# A nanobody on the F24 face of a response regulator

The target is a response regulator transcription factor from Carboxylicivirga; the sequence may be a single domain of it. Response regulators are signaling proteins that bacteria use to turn a stimulus into a change in gene expression.

Target: MNAATIFKVIIVDDCVAFGQSLQFLLSHMPQYEVLAILSDGKDVIEYPHLAQADLIIMDMSMPIINGVDAGKQINYILPDIKLVAVTQNNDMVCLRELVEAGFRGYVLKHSIVEDLANVLNAVLKNELAFPKELVLRNIL

Starting nanobody (VHH): QVQLVESGGGLVQAGGSLRLSCAASGSISDADIVGWYRQAPGKQRELVAAILVFDLLMYADSVKGRFTLSRDNAKNTVYLQMNSLKPEDTAVYYCNVRGPGNYWGQGTQVTVSS

Residues are numbered sequentially along each chain shown, not by an antibody scheme. Both the complexes and the effects on binding described here are computed, and no experiment has tested them.

## The site

The nanobody sits on a mostly apolar patch of the target. Helical residues A17, F18, Q20, S21, F24, L25 and H28 form one side; K109 and H110, in a loop, lead to I112 and V113 on the other.

The binder covers this patch mainly with CDR2. Its A50, L52 and M58 meet the target's F24, and V53 rests on A17, F18 and S21 while its backbone hydrogen-bonds to S21. F54 lies against K109 and H110, and L56 against H110, I112 and V113. From CDR1, D32 touches Q20 and I33 touches F24. Framework L47 and CDR3 R98 also reach F24. This design is the first template; each mutant is compared with the template current at that point.

## CDR1 and CDR2 along the A17–F24 helix

The first mutant combines I33M, L52G and V53T. It was evaluated for its effect on binding to the target, and the predicted call is strongly unfavorable. In the template, I33 and L52 cover the target's F24, and L52 and V53 touch S21. The mutant's model gives no reliable placement, so its contacts cannot be read. Glycine has no side chain to replace leucine's apolar surface, a likely part of the loss, but the three mutations are not separated. The template stays.

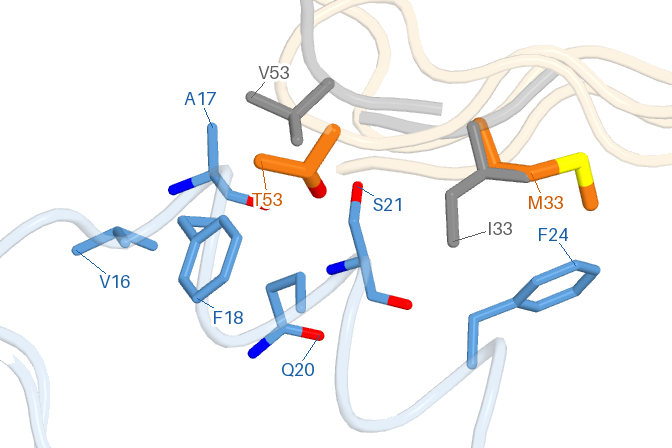
I33M and V53T near target residues V16, A17, F18, Q20, S21 and F24, with the variant laid onto the earlier pose; old side chains are gray, new ones orange and target residues blue. Throughout, dashed lines are the polar contacts of just the one model drawn; some don't hold up in repeat predictions, and the text doesn't count them.

The next mutant carries V53L alone. Where this mutation is made, the binder's predicted affinity slips a long way. V53 had rested on the target's A17, F18 and S21, with its backbone bonded to S21; with leucine, the model cannot place the binder dependably. Leucine is as apolar as valine, so the difference probably lies in size or shape rather than polarity. V53 is kept.

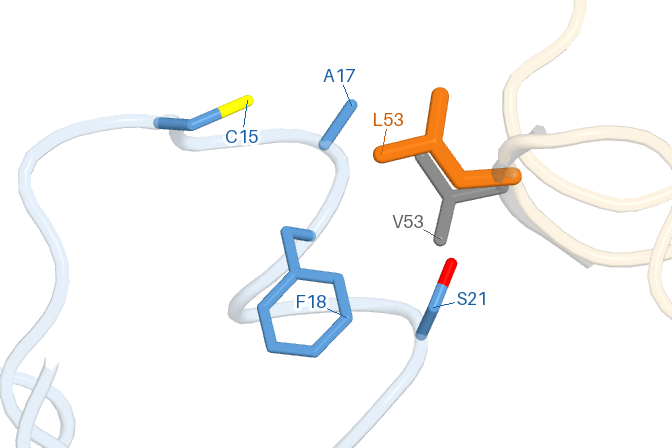
V53L beside target residues C15, A17, F18 and S21.

## CDR2 at the K109–V113 edge

F54E and L56N are introduced together. The pair greatly decreases the binder's predicted affinity for the target. F54 had covered the target's K109 and H110, and L56 had covered H110, I112 and V113. No trustworthy arrangement emerges for the mutant. Glutamate could in principle attract the positive K109, but both mutations give up apolar surface, which may cost more. The template is unchanged.

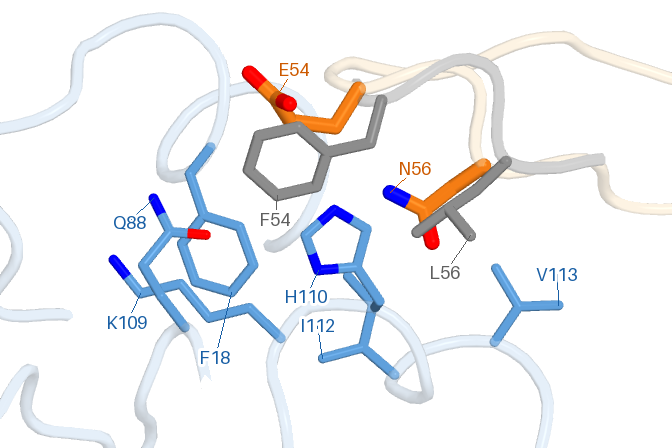
F54E and L56N near target residues F18, Q88, K109, H110, I112 and V113, with the variant laid onto the earlier pose.

L52W and L56F keep both positions apolar but make them larger. Predicted binding of this mutant is far worse than that of the template. The leucines had touched S21 and F24 (L52) and H110, I112 and V113 (L56) on the target; the modeled interface is now too uncertain to list contacts. The aromatic rings may be too bulky here, though the pair does not show which one matters. Both leucines remain.

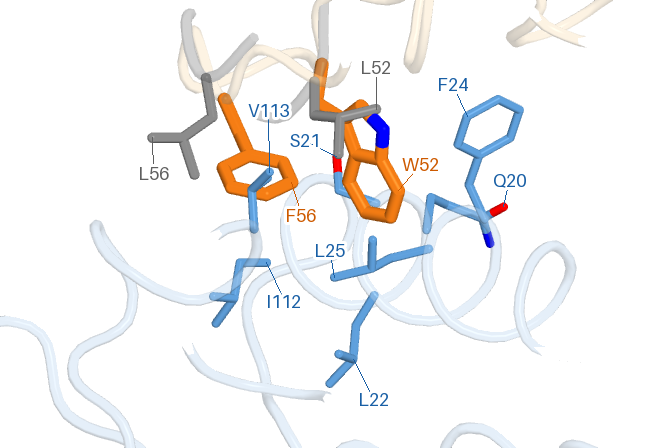
L52W and L56F near target residues Q20, S21, L22, F24, L25, I112 and V113, with the variant laid onto the earlier pose.

## Small and large side chains at 50 and 53

A50I is made alone. For the binder in complex with the target, it is predicted to be a strongly affinity-reducing change. A50 is a small residue resting on the target's F24, and with isoleucine the model loses its firm placement. The added bulk is the likely problem, since isoleucine is no less apolar than alanine. A50 stays.

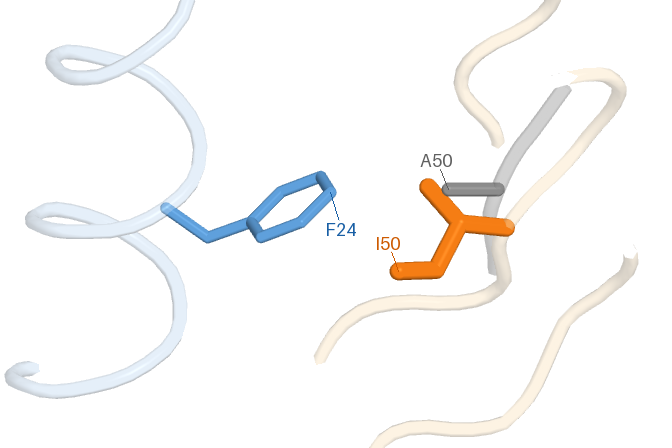
A50I beside target residue F24.

V53Y, also made alone, returns to the position where leucine was tried. It was evaluated for its effect on binding, and the predicted call is favorable. Y53 keeps the backbone hydrogen bond to the target's S21 and the contacts with A17 and F18, and it adds C15 while no longer resting on S21. Elsewhere, the binder's M58 gains V113 and D32 lets go of Q20. Tyrosine's larger aromatic surface may help. V53Y is carried into the new template.

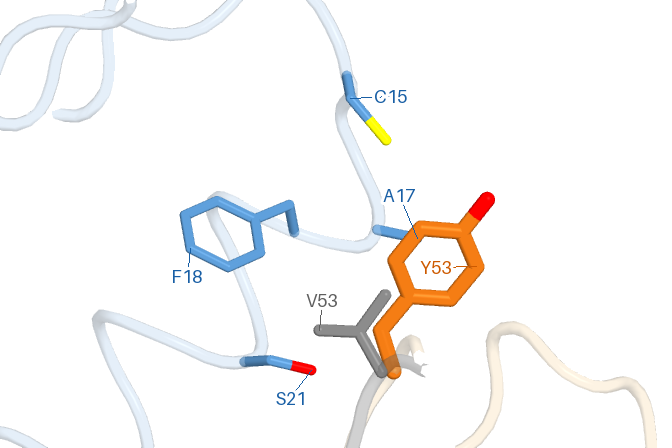
V53Y beside target residues C15, A17, F18 and S21.

## CDR1 position 32 and its CDR2 neighbors

D32F and L57M are combined on the Y53 template. Where they are made, the binder's affinity is predicted to slip. D32 had no steady contact in this template, whereas F32 reaches the target's V16, A17 and Q20. Residue 57 only grazes V113, before and after. The contacts improve on paper and do not explain the result. Neither mutation is kept.

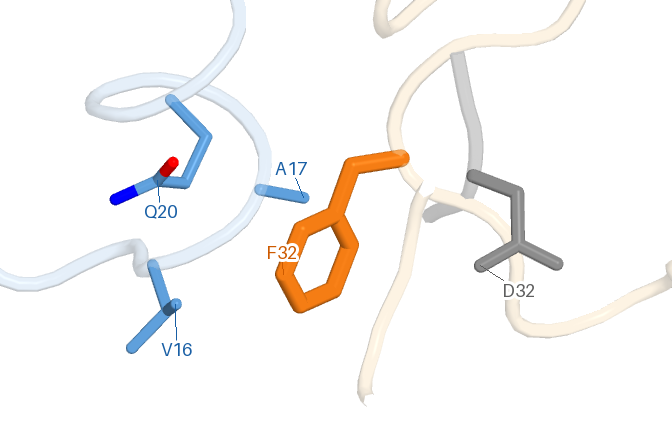
D32F beside target residues V16, A17 and Q20.

D32F comes back, now with Y53A and F54L. Together they increase the binder's predicted affinity for the target. F32 makes the same contacts as in the previous mutant. A53 gives up C15 but keeps A17, F18 and the backbone hydrogen bond to S21; L54 gives up Q88 but keeps F18, K109 and H110. A smaller residue at 53 may suit F32 better than tyrosine does, although no single mutation can be credited. All three enter the template.

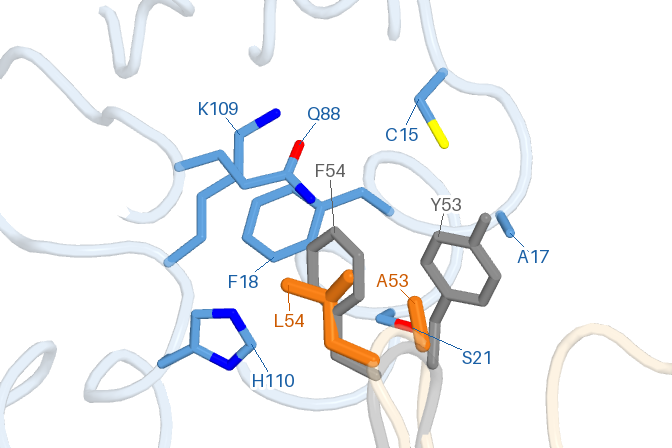
Y53A and F54L near target residues C15, A17, F18, S21, Q88, K109 and H110.

## CDR1 and CDR3 around F24

I33A and R98Q change two residues that both touch the target's F24. Predicted binding of this mutant is better than that of the template. A33 and Q98 each still meet F24. F32, itself unchanged, now rests on Q20, S21 and F24 and gains a backbone hydrogen bond to S21, while giving up V16; L54 loses H110. Removing arginine's charge beside an aromatic residue may help, but the two mutations were made together. Both are carried forward.

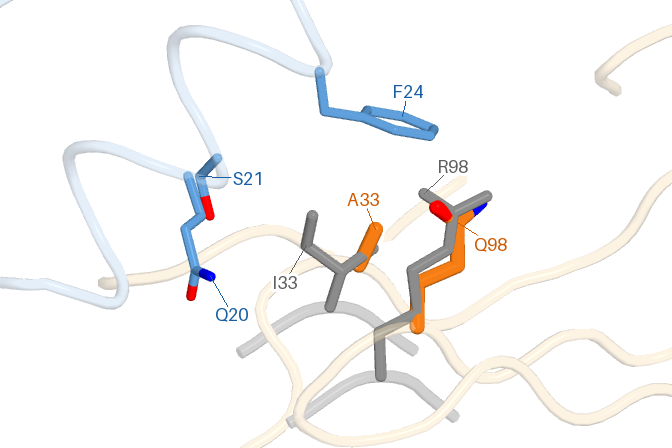
I33A and R98Q near target residues Q20, S21 and F24.

## From F24 across to V113

F32E, L56I and M58I are introduced together. For the binder in complex with the target, this is predicted to be a strongly affinity-reducing set. In the template F32 covers Q20, S21 and F24, L56 meets H110, and M58 spans F24, L25, H28 and V113. The mutant has no dependable modeled placement. Exchanging an aromatic ring for a charged side chain at 32 is a plausible cause, but the isoleucines may contribute. The template stands.

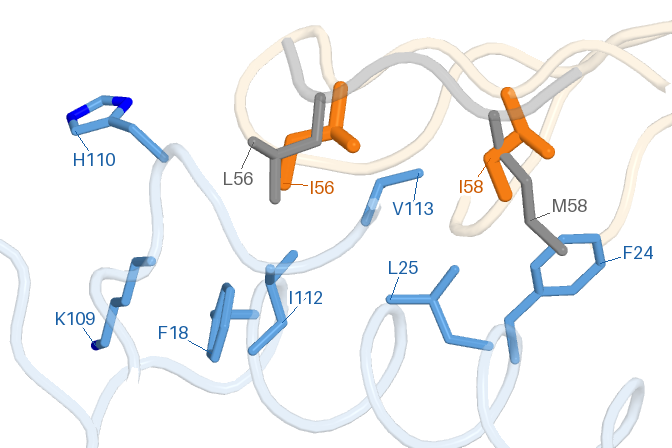
L56I and M58I near target residues F18, F24, L25, K109, H110, I112 and V113.

A50S, L56M and L57I form the next mutant. It was evaluated for its effect on binding, and the predicted call is unfavorable. S50 still touches the target's F24, and I57 still only skims V113. M56 actually gains contacts, adding F18, I112 and V113 to H110. Nothing in these contacts accounts for the loss, a reminder that more contacts need not mean better predicted binding. None of the three is kept.

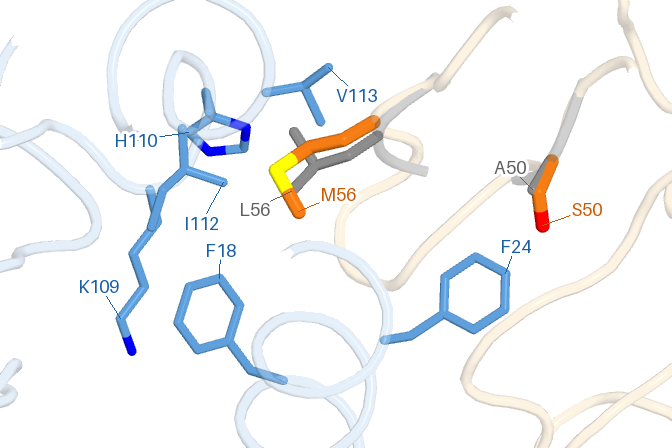
A50S and L56M near target residues F18, F24, K109, H110, I112 and V113.

## Asparagine at 32

F32N is paired with A53V. Where both are made, the binder's predicted affinity drops steeply. N32 keeps Q20 and the backbone hydrogen bond to the target's S21, but its side chain no longer rests on S21 or F24. V53 keeps the contacts of A53 and adds S21. The lost aromatic surface at 32 is the likelier cause, though the pair does not prove it. F32 and A53 remain.

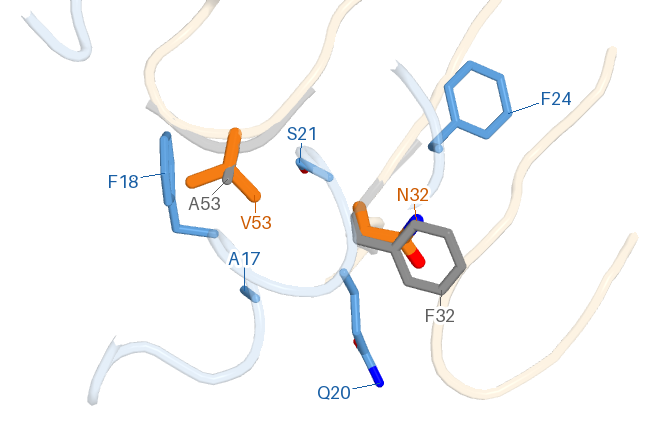
F32N and A53V near target residues A17, F18, Q20, S21 and F24.

F32N is then paired with Q98E. The combination greatly decreases the binder's predicted affinity for the target. N32 gains a side-chain hydrogen bond to Q20 and keeps its backbone bond to S21, but again lacks F24. E98 still touches F24, and A53 loses F18. One new polar bond probably does not repay the missing aromatic contact, though the added negative charge at 98 could also matter. The template is unchanged.

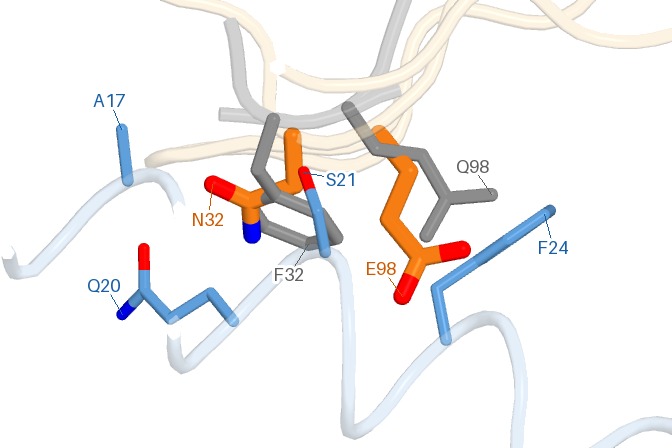
F32N and Q98E near target residues A17, Q20, S21 and F24.

## CDR2 positions 52 to 58

L54N and L56Y are made together. Predicted binding of this mutant is far worse than that of the template. L54 had rested on the target's F18 and K109, and L56 on H110; the model now offers no clear position for either new side chain. Polar asparagine is a poor substitute for leucine against F18, which may be part of the cause. Both leucines stay.

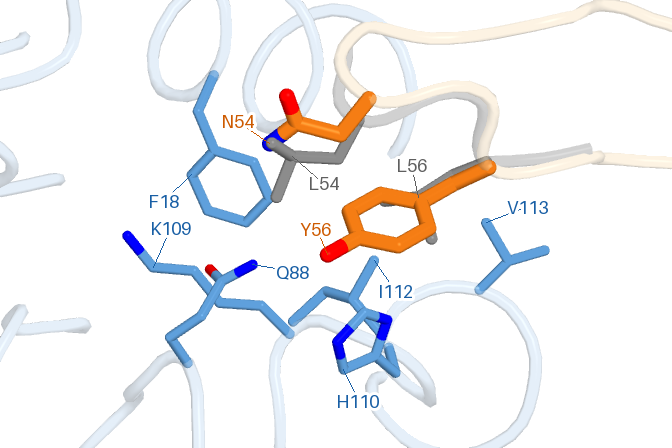
L54N and L56Y near target residues F18, Q88, K109, H110, I112 and V113.

L52I and M58F keep both positions apolar. For the binder in complex with the target, the pair is predicted to be a strongly affinity-reducing change. L52 had touched S21 and F24, and M58 had touched F24, L25, H28 and V113. The interface can no longer be modeled with confidence. Since apolar character is retained, side-chain shape may be what matters. Neither mutation is carried forward.

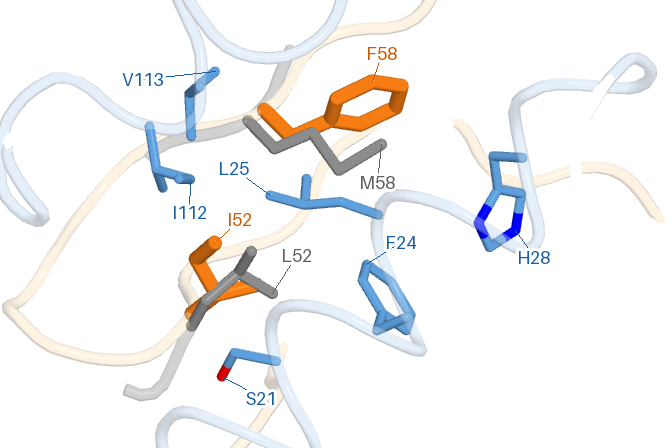
L52I and M58F near target residues S21, F24, L25, H28, I112 and V113.

F32G, L52N and L57Q are combined next. The mutant was evaluated for its effect on binding, and the predicted call is strongly unfavorable. F32 and L52 both cover the target's S21 and F24, while L57 hardly meets V113. No settled complex is predicted. Losing apolar surface at 32 and 52 at once is a reasonable explanation, with the shares unknown. The template remains.

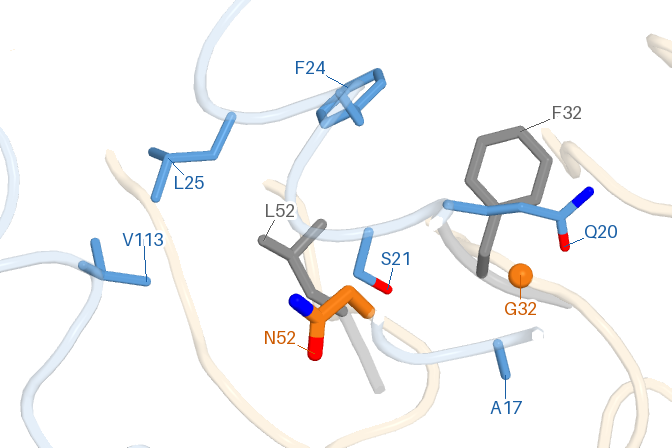
F32G and L52N near target residues A17, Q20, S21, F24, L25 and V113, with the variant laid onto the earlier pose.

L52H tests position 52 alone. Where it is made, the binder's predicted affinity falls heavily. Leucine's contacts with the target's S21 and F24 have no reliable counterpart in the mutant's model. Histidine is more polar than leucine, which probably suits this spot poorly. L52 is kept.

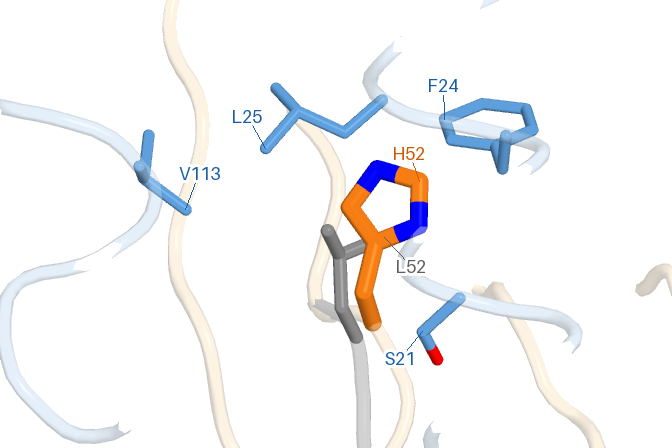
L52H near target residues S21, F24, L25 and V113, with the variant laid onto the earlier pose.

## The complete interface

The best design overall is the template that emerged with I33A and R98Q. It differs from the starting nanobody by D32F, I33A, V53A, F54L and R98Q. It is predicted to bind far better than the start, with a confidently modeled interface.

Final nanobody: QVQLVESGGGLVQAGGSLRLSCAASGSISDAFAVGWYRQAPGKQRELVAAILALDLLMYADSVKGRFTLSRDNAKNTVYLQMNSLKPEDTAVYYCNVQGPGNYWGQGTQVTVSS

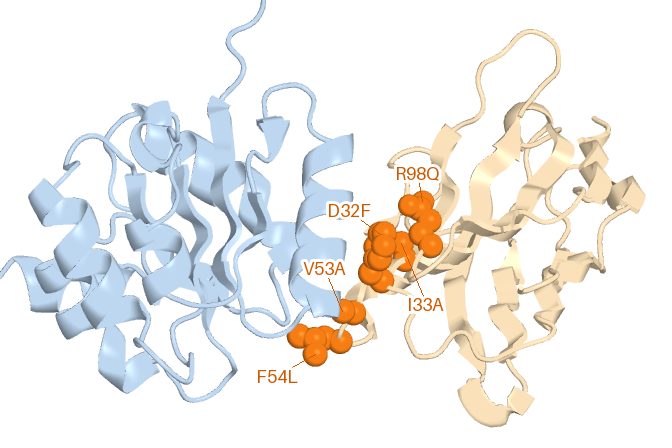
The whole final complex, target pale blue and binder pale orange, with the side chains that differ from the start as orange spheres.

## What this target wants from a binder

The predictions favor an apolar CDR2 laid over the target's F24, with support from CDR1 and CDR3.

Position 52 wants leucine. Histidine alone is predicted to be far worse, and glycine, tryptophan, isoleucine and asparagine all appear in mutants that fare just as badly. Position 50 wants to stay small: isoleucine alone is strongly unfavorable, and serine appears only in a losing combination.

Position 53 depends on more than size. Its backbone bond to S21 persists with valine, tyrosine and alanine. Leucine alone fails badly in the predictions and tyrosine alone helps, yet the best design has alanine, which arrived with D32F and F54L.

Position 32 favors phenylalanine in the final setting, where it covers Q20, S21 and F24. Glutamate, asparagine and glycine there all accompany large predicted losses, though never alone. The benefit depends on context, since D32F with L57M lost ground beside Y53. At 33 and 98, alanine and glutamine are favored as a pair.

Leucine at 54 and 56 and methionine at 58 are the safest choices toward K109, H110 and V113. Every replacement tried at 56 and 58 came in a losing combination, so their separate effects remain open. L47 also touches F24 and H28 but was never varied.

What to avoid, on these predictions, is bulk at 50, any tested substitute for leucine at 52, and polar or charged side chains where 32, 52 and 54 meet the target's apolar surface. An added contact or hydrogen bond is not by itself a sign of a better binder.